The chemical problem at this site is that grease and charge are interleaved. The target's first helix offers Leu7, Leu11, Ala15 and Met19, but Glu3, Lys4, Glu8, Arg10, Lys14 and Glu18 sit among them. Next to it lie a strand and loop carrying Phe35, Arg36, Gly37 and Lys38, and a second helix ending in Glu56 and Tyr57. A binder has to cover the oily patches without leaving the charges around them poorly matched.

The target is a DUF5678 domain-containing protein from Methanomicrobia, possibly one domain of a longer chain. The binder is a nanobody, numbered sequentially along the chain shown. No measured affinity backs any binding outcome here; the outcomes, like the structures, are computed predictions.

Target sequence: MEEKTELELRLDDKAFEEMREELTKKYPRKWVTIFRGKVISVGDTYDESARKARQEYGEKPMVTRQVVPKGEEKYWIV

Starting nanobody: EVQLVESGGGLVQAGGSLRLSCAASGFTVSNYITTWYRQAPGKEREWVAAILPFGSTEYADSVKGRFTISRDNSKNTVYLQMNSLKPEDTAVYYCNVYVDLDGDRLSEYWGQGTQVTVSS

Predicted structure:
């Protein structure tokens, strides 16, 4: 189950990267939550976007990323 | 109505090849991620491969280099080319999508599956 979750999250990260240019035009500096390759939530903060997605789809593996151009991310999390 | 129909399974000797098809109807397959899963008897369903709308692919480590996922948009069909098959690849293979036909809510759909049996 953890391996499947890791693969699903990696897939949605890749989906974000494929959509990044389009999302930067549509939702600049917003936070998006991606599930199965689709943006299902947009918020002004990480928590707002993640919470809205969880309310609608429940506790599923989902990716929440800030919409910024590649190379402008400040997301080194340890 | 969203439907997925898998086909192309069968009995094959180890080292052989098969090509599976996932024919989609009721939605445009190239707008969504399509994922192949498999389930062997007594085991949990296992993620195998996926293809994204822009054509990028991902594979489970156990099938990398042996399996290739592809898509034919004119036929609304996703394929899984399976080469160098091993007995451990024996399973029912399913394709899976999440589709948002009613606007903004994704719903999960599965096919009925196609059996692949690899003899030693």
């Amino acid at each position: 189950m953890e391996e499947k979750t890791e693969l699903e999250l990696r897939l949605d990260d890749k989906a974000f990267e494929e959509m990044r240019e389009e999302l930067t035009k549509k939702y600049p500096r917003k936070w998006v939550t991606i599930f199965r390759g689709k943006v299902i939530s947009v918020g002004d903060t990480y928590d707002e976007s993640a919470r809205k997605a969880r309310q609608e789809y429940g506790e599923k593996p989902m990716v929440t990323r800030q919409v910024v151009p590649k190379g402008e991310e400040k997301y080194w999390i340890v | 109505e969203v439907q997925l129909v898998e086909s192309g399974g069968g009995l094959v000797q180890a080292g052989g090849s098969l090509r599976l098809s996932c024919a989609a109807s009721g939605f445009t397959v190239s707008n969504y991620i399509t994922t192949w899963y498999r389930q062997a008897p007594g085991k949990e369903r296992e993620w195998v491969a996926a293809i994204l709308p822009f054509g990028s692919t991902e594979y489970a480590d156990s099938v990398k280099g042996r399996f290739t996922i592809s898509r034919d948009n004119s036929k609304n069909t996703v394929y899984l080319q399976m080469n160098s098959l091993k007995p451990e690849d024996t399973a029912v293979y399913y394709c899976n999508v999440y589709v948002d036909l009613d606007g903004d809510r994704l719903s999960e759909y599965w096919g009925q599956g196609t059996q692949v049996t690899v003899s030693s």

In the starting model, CDR2 lay along the target's first helix, CDR1 met Leu11 and the Arg36 to Lys38 stretch, and CDR3 reached Phe35, Arg36, Lys38, Glu56 and Tyr57. Each round below was compared with the parent, meaning the best design up to that point.

## Round 1: Ser56 to Val, Arg105 to Gly

This pair was expected to reduce affinity, so the starting design stayed the parent. Ser56, in CDR2, had touched target Lys14 and hydrogen-bonded to Glu18; Val56 kept only the Lys14 contact. In CDR3, Arg105 had packed against Glu56 and Tyr57 and hydrogen-bonded to the backbone of Glu56, whereas Gly105 hardly reached either. The likely reason is lost polar and side-chain contact, but the two substitutions can't be separated.

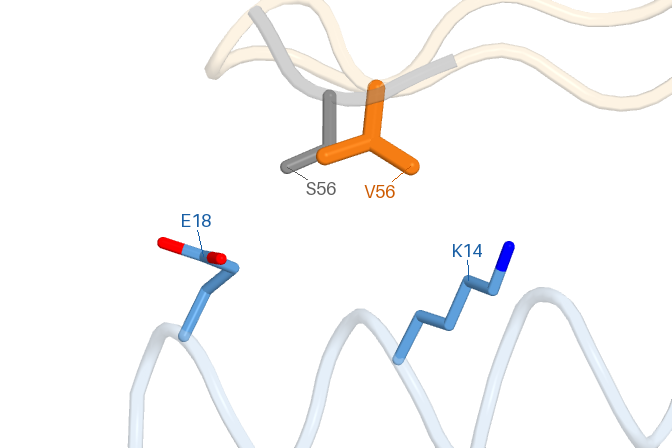
Close-up of Ser56 to Val, with the old side chain in gray, the new one in orange, and target residues Lys14 and Glu18 in blue. In every panel, a dashed line is a polar contact in that particular model; the discussion ignores those that don't recur across predictions.

## Round 2: Pro53 to Gln, Ser56 to His

Together these CDR2 substitutions were predicted to boost binding, and the double mutant became the parent. Pro53 had made no steady contact with the target; the Gln53 side chain hydrogen-bonded to the backbone of Gly37. His56 still packed against Lys14 but gave up serine's hydrogen bond to Glu18. The new polar contact from Gln53 may have helped, though the round doesn't show how much each substitution contributed.

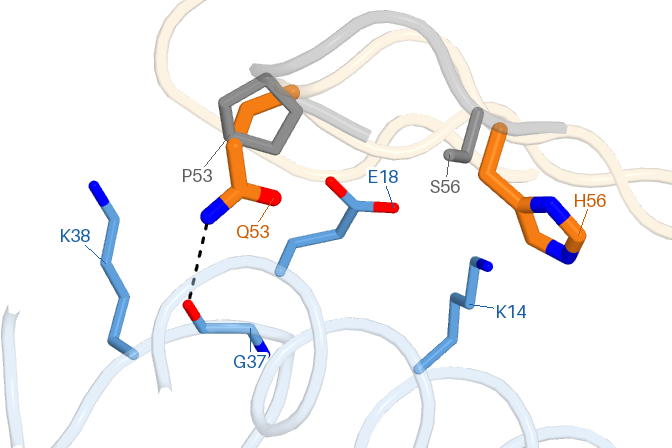
Close-up of Pro53 to Gln and Ser56 to His, with target residues Lys14, Glu18, Gly37 and Lys38.

## Round 3: Thr35 to Arg, Tyr98 to Leu

Affinity was expected to fall sharply with this pair, and the parent was kept. Thr35, at the end of CDR1, had only grazed target Arg36. Arg35 formed a salt bridge with Glu8 but also brought its positive charge close to Arg36. In CDR3, Tyr98 had packed on Phe35 and Arg36; Leu98 kept only Arg36. Like-charge repulsion and the loss of an aromatic contact are both plausible causes, and the round can't rank them.

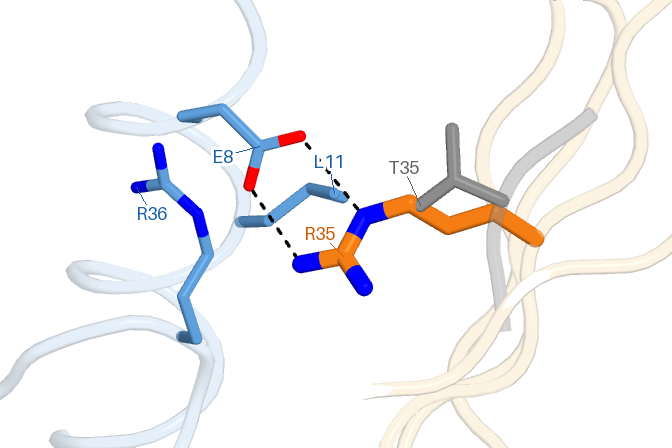
Close-up of Thr35 to Arg, with target residues Glu8, Leu11 and Arg36.

## Round 4: Glu58 to Trp

This single substitution was predicted to diminish binding and was not carried forward. Glu58, at the far end of CDR2, had packed against target Leu11. Trp58 touched more, reaching Leu7, Arg10 and Leu11, while the binder's own Trp47 lost its contact with Leu11. More contact did not mean a better prediction. One inference is that a neutral ring suits this spot less well than an acid, with basic Arg10 and Lys14 nearby.

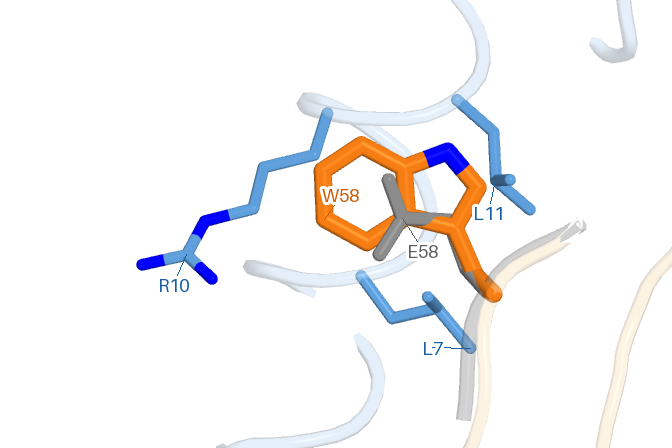
Close-up of Glu58 to Trp, with target residues Leu7, Arg10 and Leu11.

## Round 5: Val29 to Ile, Arg105 to Pro

Here the prediction was enhanced affinity, and both substitutions entered the parent. Residue 29, in CDR1, made no steady contact with the target as either valine or isoleucine. Pro105 still packed against Glu56 and Tyr57 but lost arginine's hydrogen bond to the backbone of Glu56. Elsewhere, Glu58 gained contact with Arg10. The direct contacts at the two changed positions don't explain the gain, and neither substitution can claim it alone.

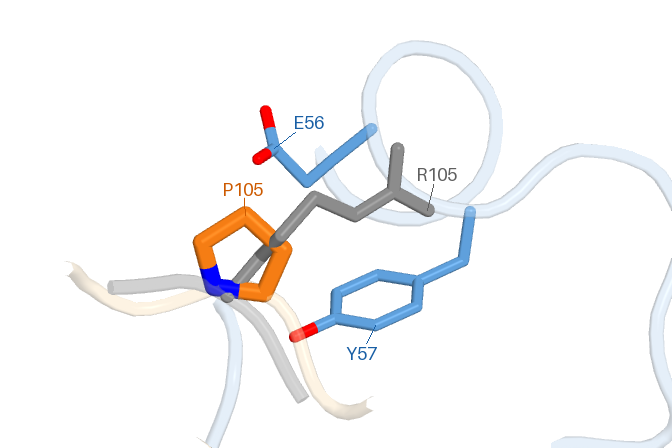
Close-up of Arg105 to Pro, with target residues Glu56 and Tyr57.

## Round 6: Leu52 to Asn

Swapping this CDR2 leucine for asparagine was predicted to boost binding, and Asn52 joined the parent. Leu52 had packed on target Leu11, Lys14 and Ala15. Asn52 touched only Leu11, but its side chain also hydrogen-bonded to that residue's backbone. Nearby, the binder's Tyr37 picked up a hydrogen bond to Arg36, and Trp47 one to Glu8. These polar contacts may have more than repaid the lost packing, though that is an inference.

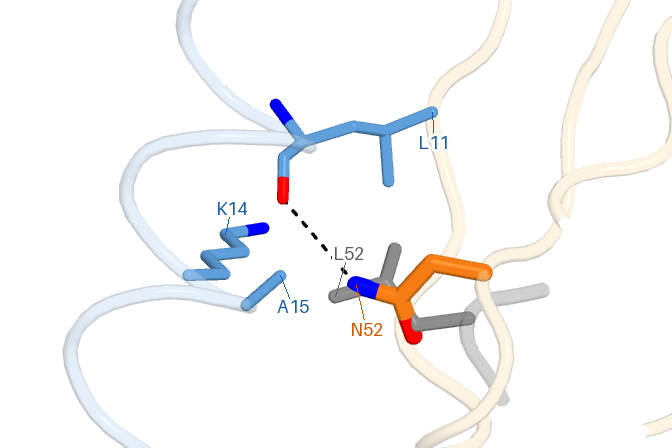
Close-up of Leu52 to Asn, with target residues Leu11, Lys14 and Ala15.

## Round 7: Phe54 to Tyr

Little change in affinity was expected, so the parent kept Phe54. This CDR2 residue packed on target Ala15, Glu18 and Met19, and Tyr54 touched the same three. The two side chains share an aromatic ring of similar size, which probably accounts for the near tie. Tyrosine's extra hydroxyl found no listed hydrogen bond.

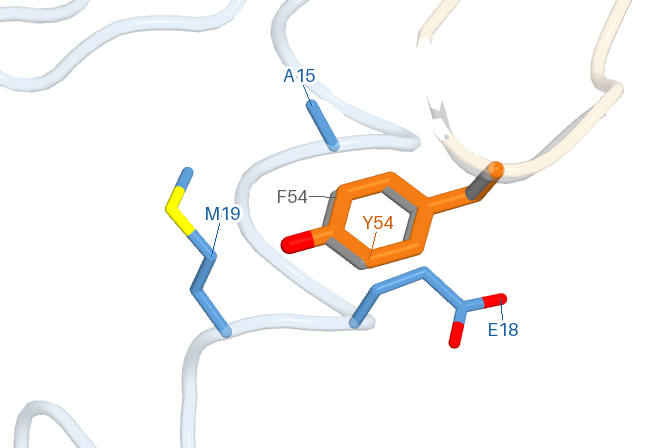
Close-up of Phe54 to Tyr, with target residues Ala15, Glu18 and Met19.

## Round 8: Asn52 to Leu, Tyr98 to Asp

This combination was predicted to diminish binding severely, and the parent stood. Leu52 regained its packing on target Lys14 and Ala15 but lost the hydrogen bond to the Leu11 backbone. Asp98 formed a salt bridge with Arg36, yet lost Tyr98's contact with Phe35. A small charged side chain is a poor substitute for an aromatic one beside Phe35, which may explain part of the drop; the return to leucine may account for some too.

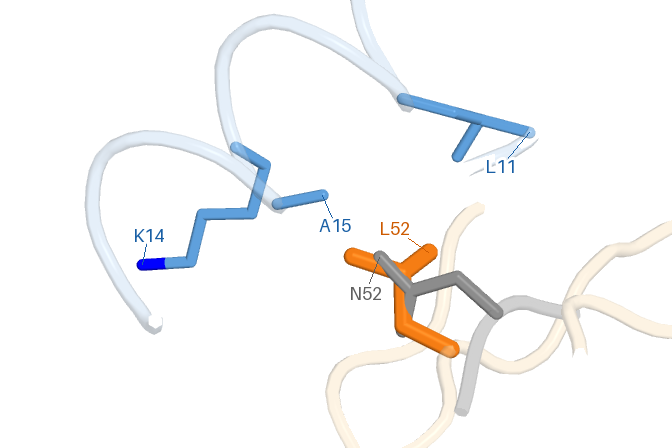
Close-up of Asn52 to Leu, with target residues Leu11, Lys14 and Ala15.

## Round 9: Asn96 to Ala, Pro105 to Lys

Predicted affinity was about level with the parent, which was retained. In CDR3, Asn96 had hydrogen-bonded to target Arg36, and Ala96 made no steady contact. Lys105 kept the packing on Glu56 and Tyr57 and added a side-chain hydrogen bond to the backbone of Glu56. A polar contact lost at one position and gained at the other may have balanced out, but small effects of each can't be told apart.

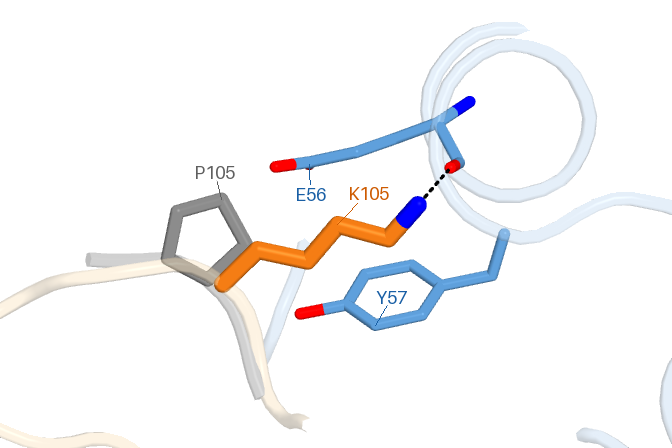
Close-up of Pro105 to Lys, with target residues Glu56 and Tyr57.

## Round 10: Asn31 to Asp

No real shift in binding was predicted, and Asn31 stayed in the parent. At this CDR1 position, the listed contact is a hydrogen bond from the binder's backbone to target Lys38, and it survived the substitution. Since the side chain isn't what makes that bond, its identity may matter little. The added negative charge near Lys38 brought no evident benefit.

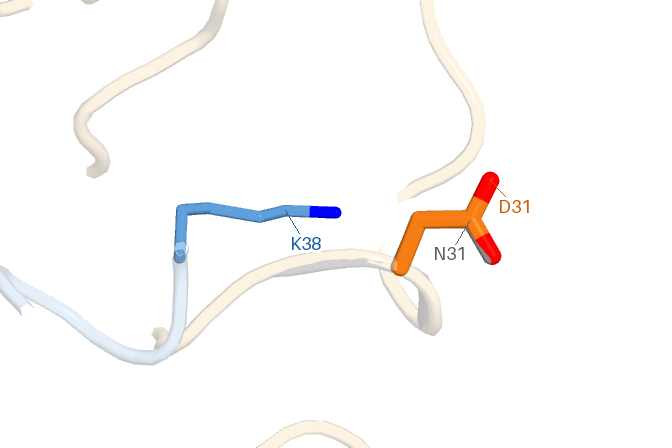
Close-up of Asn31 to Asp, with target residue Lys38.

## Round 11: Glu58 to Val, Leu106 to Glu

The pair was expected to reduce affinity by a wide margin, leaving the parent unchanged. By now Glu58 formed salt bridges with target Arg10 and Lys14; Val58 kept the packing on Leu7, Arg10 and Leu11 but not the charge pairing. In CDR3, Leu106 had packed on Lys38 and Tyr57, with a backbone hydrogen bond to Tyr57. Glu106 instead bridged to Arg36 and Lys60, and the whole binding pose shifted. Losing an acid at one spot and a greasy contact at the other could both have hurt.

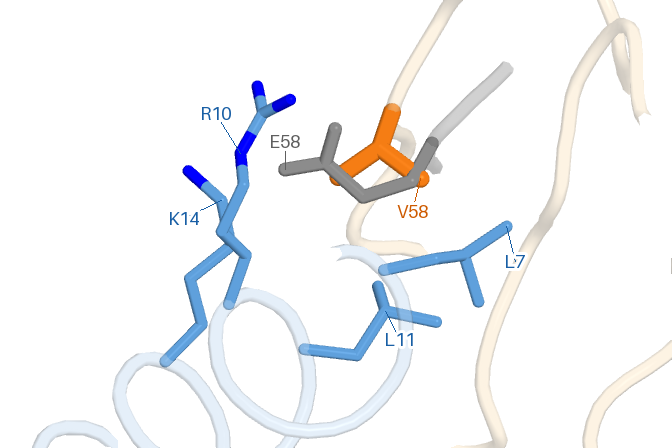
Close-up of Glu58 to Val, with target residues Leu7, Arg10, Leu11 and Lys14.

## Round 12: Asn52 to Ile

Isoleucine was predicted to bind about as well as asparagine, so the parent was not replaced. Ile52 packed on target Leu11 and Lys14 but lost the hydrogen bond to the Leu11 backbone, and the Tyr37 and Trp47 hydrogen bonds went too. Greasy packing may have compensated. This tempers the reading of round 6: the asparagine hydrogen bond is one workable solution, not a requirement, and the contacts don't settle why leucine fared worse.

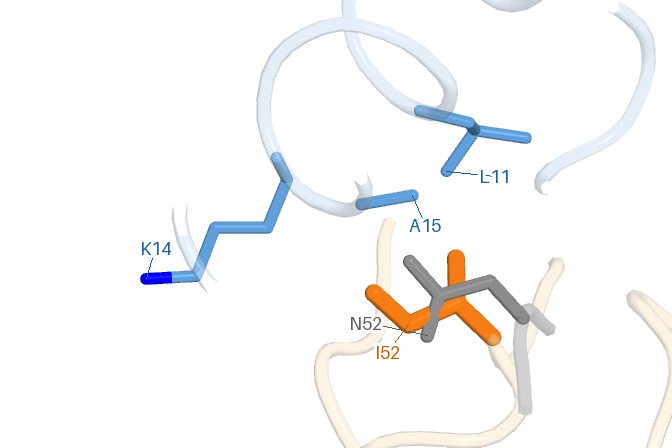
Close-up of Asn52 to Ile, with target residues Leu11, Lys14 and Ala15.

## Round 13: Phe54 to Ile, Pro105 to Phe

A large loss of affinity was expected, and the parent held. Ile54 touched only Glu18 on the target, missing the Ala15 and Met19 contacts of Phe54. Phe105 packed on Glu56 and Tyr57 much as Pro105 had. Asn52, Gln53 and His56 also lost contacts. The smaller, non-aromatic side chain at 54 probably left the helix less well covered, though a share of the blame could belong to Phe105.

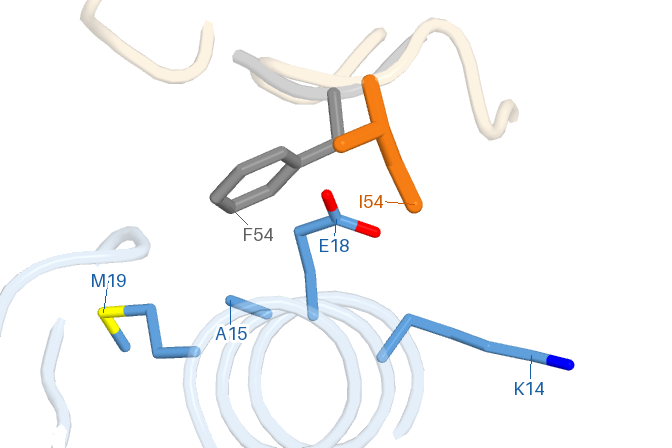
Close-up of Phe54 to Ile, with target residues Lys14, Ala15, Glu18 and Met19.

## Round 14: Thr35 to Leu

Tested alone, this substitution was predicted to diminish binding, and Thr35 was kept. Leu35 gained packing on target Leu7 and Arg36. Meanwhile, Tyr37 lost its hydrogen bond to Arg36, and Trp47 lost both its hydrogen bond to Glu8 and its packing there. The extra bulk at 35 may have come at the expense of those neighbours' polar contacts.

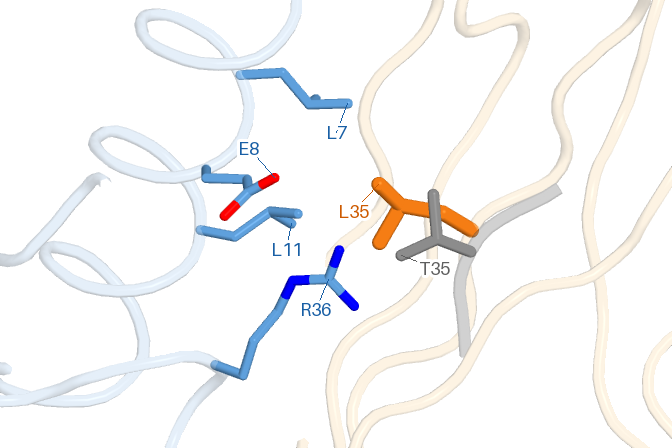
Close-up of Thr35 to Leu, with target residues Leu7, Glu8, Leu11 and Arg36.

## Round 15: His56 to Tyr, Tyr98 to Val

Reduced affinity was expected from this pair, and the parent carried on. His56 had packed on target Lys14 and Glu18 and hydrogen-bonded to Glu18; Tyr56 packed on Leu11 and Lys14 and lost Glu18 altogether. Val98 held on to Arg36 but not Phe35. The missing polar contact at 56 and the missing aromatic at 98 are both reasonable suspects.

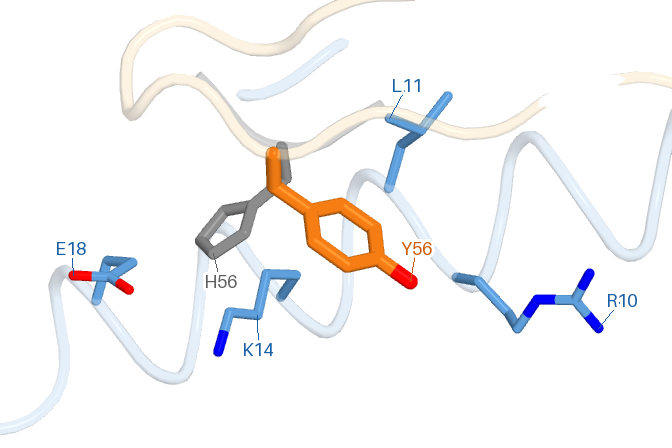
Close-up of His56 to Tyr, with target residues Arg10, Leu11, Lys14 and Glu18.

## Round 16: Tyr32 to Gln, Phe54 to Arg

These two were predicted to diminish binding greatly, and the parent again survived. In CDR1, Tyr32 had packed on target Lys38; Gln32 hydrogen-bonded to it instead. Arg54 packed on Glu18 and hydrogen-bonded to its backbone, but lost Ala15 and Met19. Exchanging two aromatic side chains for polar ones probably cost greasy contact that the new hydrogen bonds did not replace.

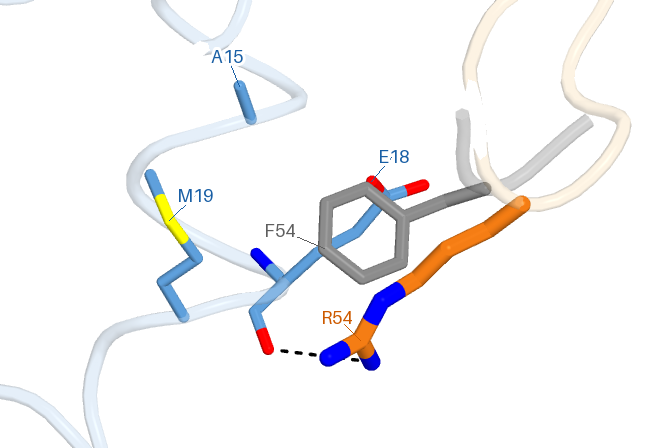
Close-up of Phe54 to Arg, with target residues Ala15, Glu18 and Met19.

## The best design

The overall best was the parent set in round 6, carrying Ile29, Asn52, Gln53, His56 and Pro105. Its affinity was predicted to be far better than that of the starting nanobody.

Final nanobody: EVQLVESGGGLVQAGGSLRLSCAASGFTISNYITTWYRQAPGKEREWVAAINQFGHTEYADSVKGRFTISRDNSKNTVYLQMNSLKPEDTAVYYCNVYVDLDGDPLSEYWGQGTQVTVSS

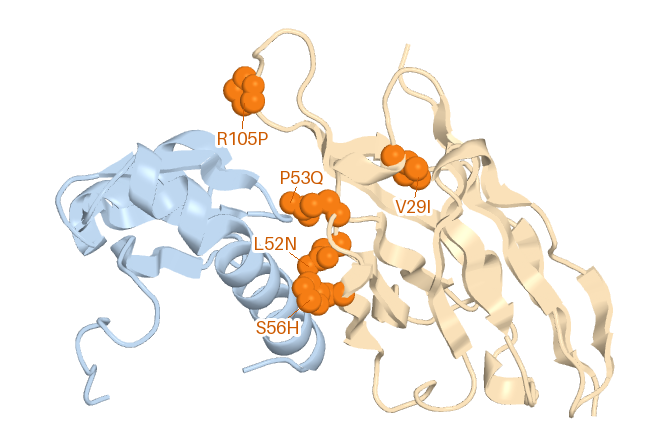
The whole final complex, with the target in pale blue, the binder in pale orange, and the side chains that differ from the start as orange spheres.

## What this target wants from a binder

The predictions favor an aromatic side chain at binder position 54, over target Ala15, Glu18 and Met19. Phe and Tyr were equivalent there, while Ile and Arg appeared only in pairs that did much worse. Tyr98, against Phe35 and Arg36, looks similarly valuable: Leu, Asp and Val all lost the Phe35 contact and all fared worse, though always alongside another substitution. Tyr32 and Leu106 may matter in the same way, each on the evidence of one paired round.

Position 58 favors an acid facing Arg10 and Lys14. Trp was worse on its own, and Val was worse in company. Position 35 favors a small residue such as Thr; Leu was worse alone, and Arg, which also sat near Arg36, was worse in a pair.

Position 52 accepts Asn or Ile, with Leu the weaker choice. Gln53 and His56 are favored as a pair, with their separate shares unknown. Position 105 seems tolerant of Pro or Lys, with Gly and Phe seen only in losing pairs, and Asn31 can become Asp at no predicted cost.

The main things to avoid are giving up aromatic cover for a new polar contact, placing positive charge near Arg36, and assuming that a larger side chain with more contacts will bind better.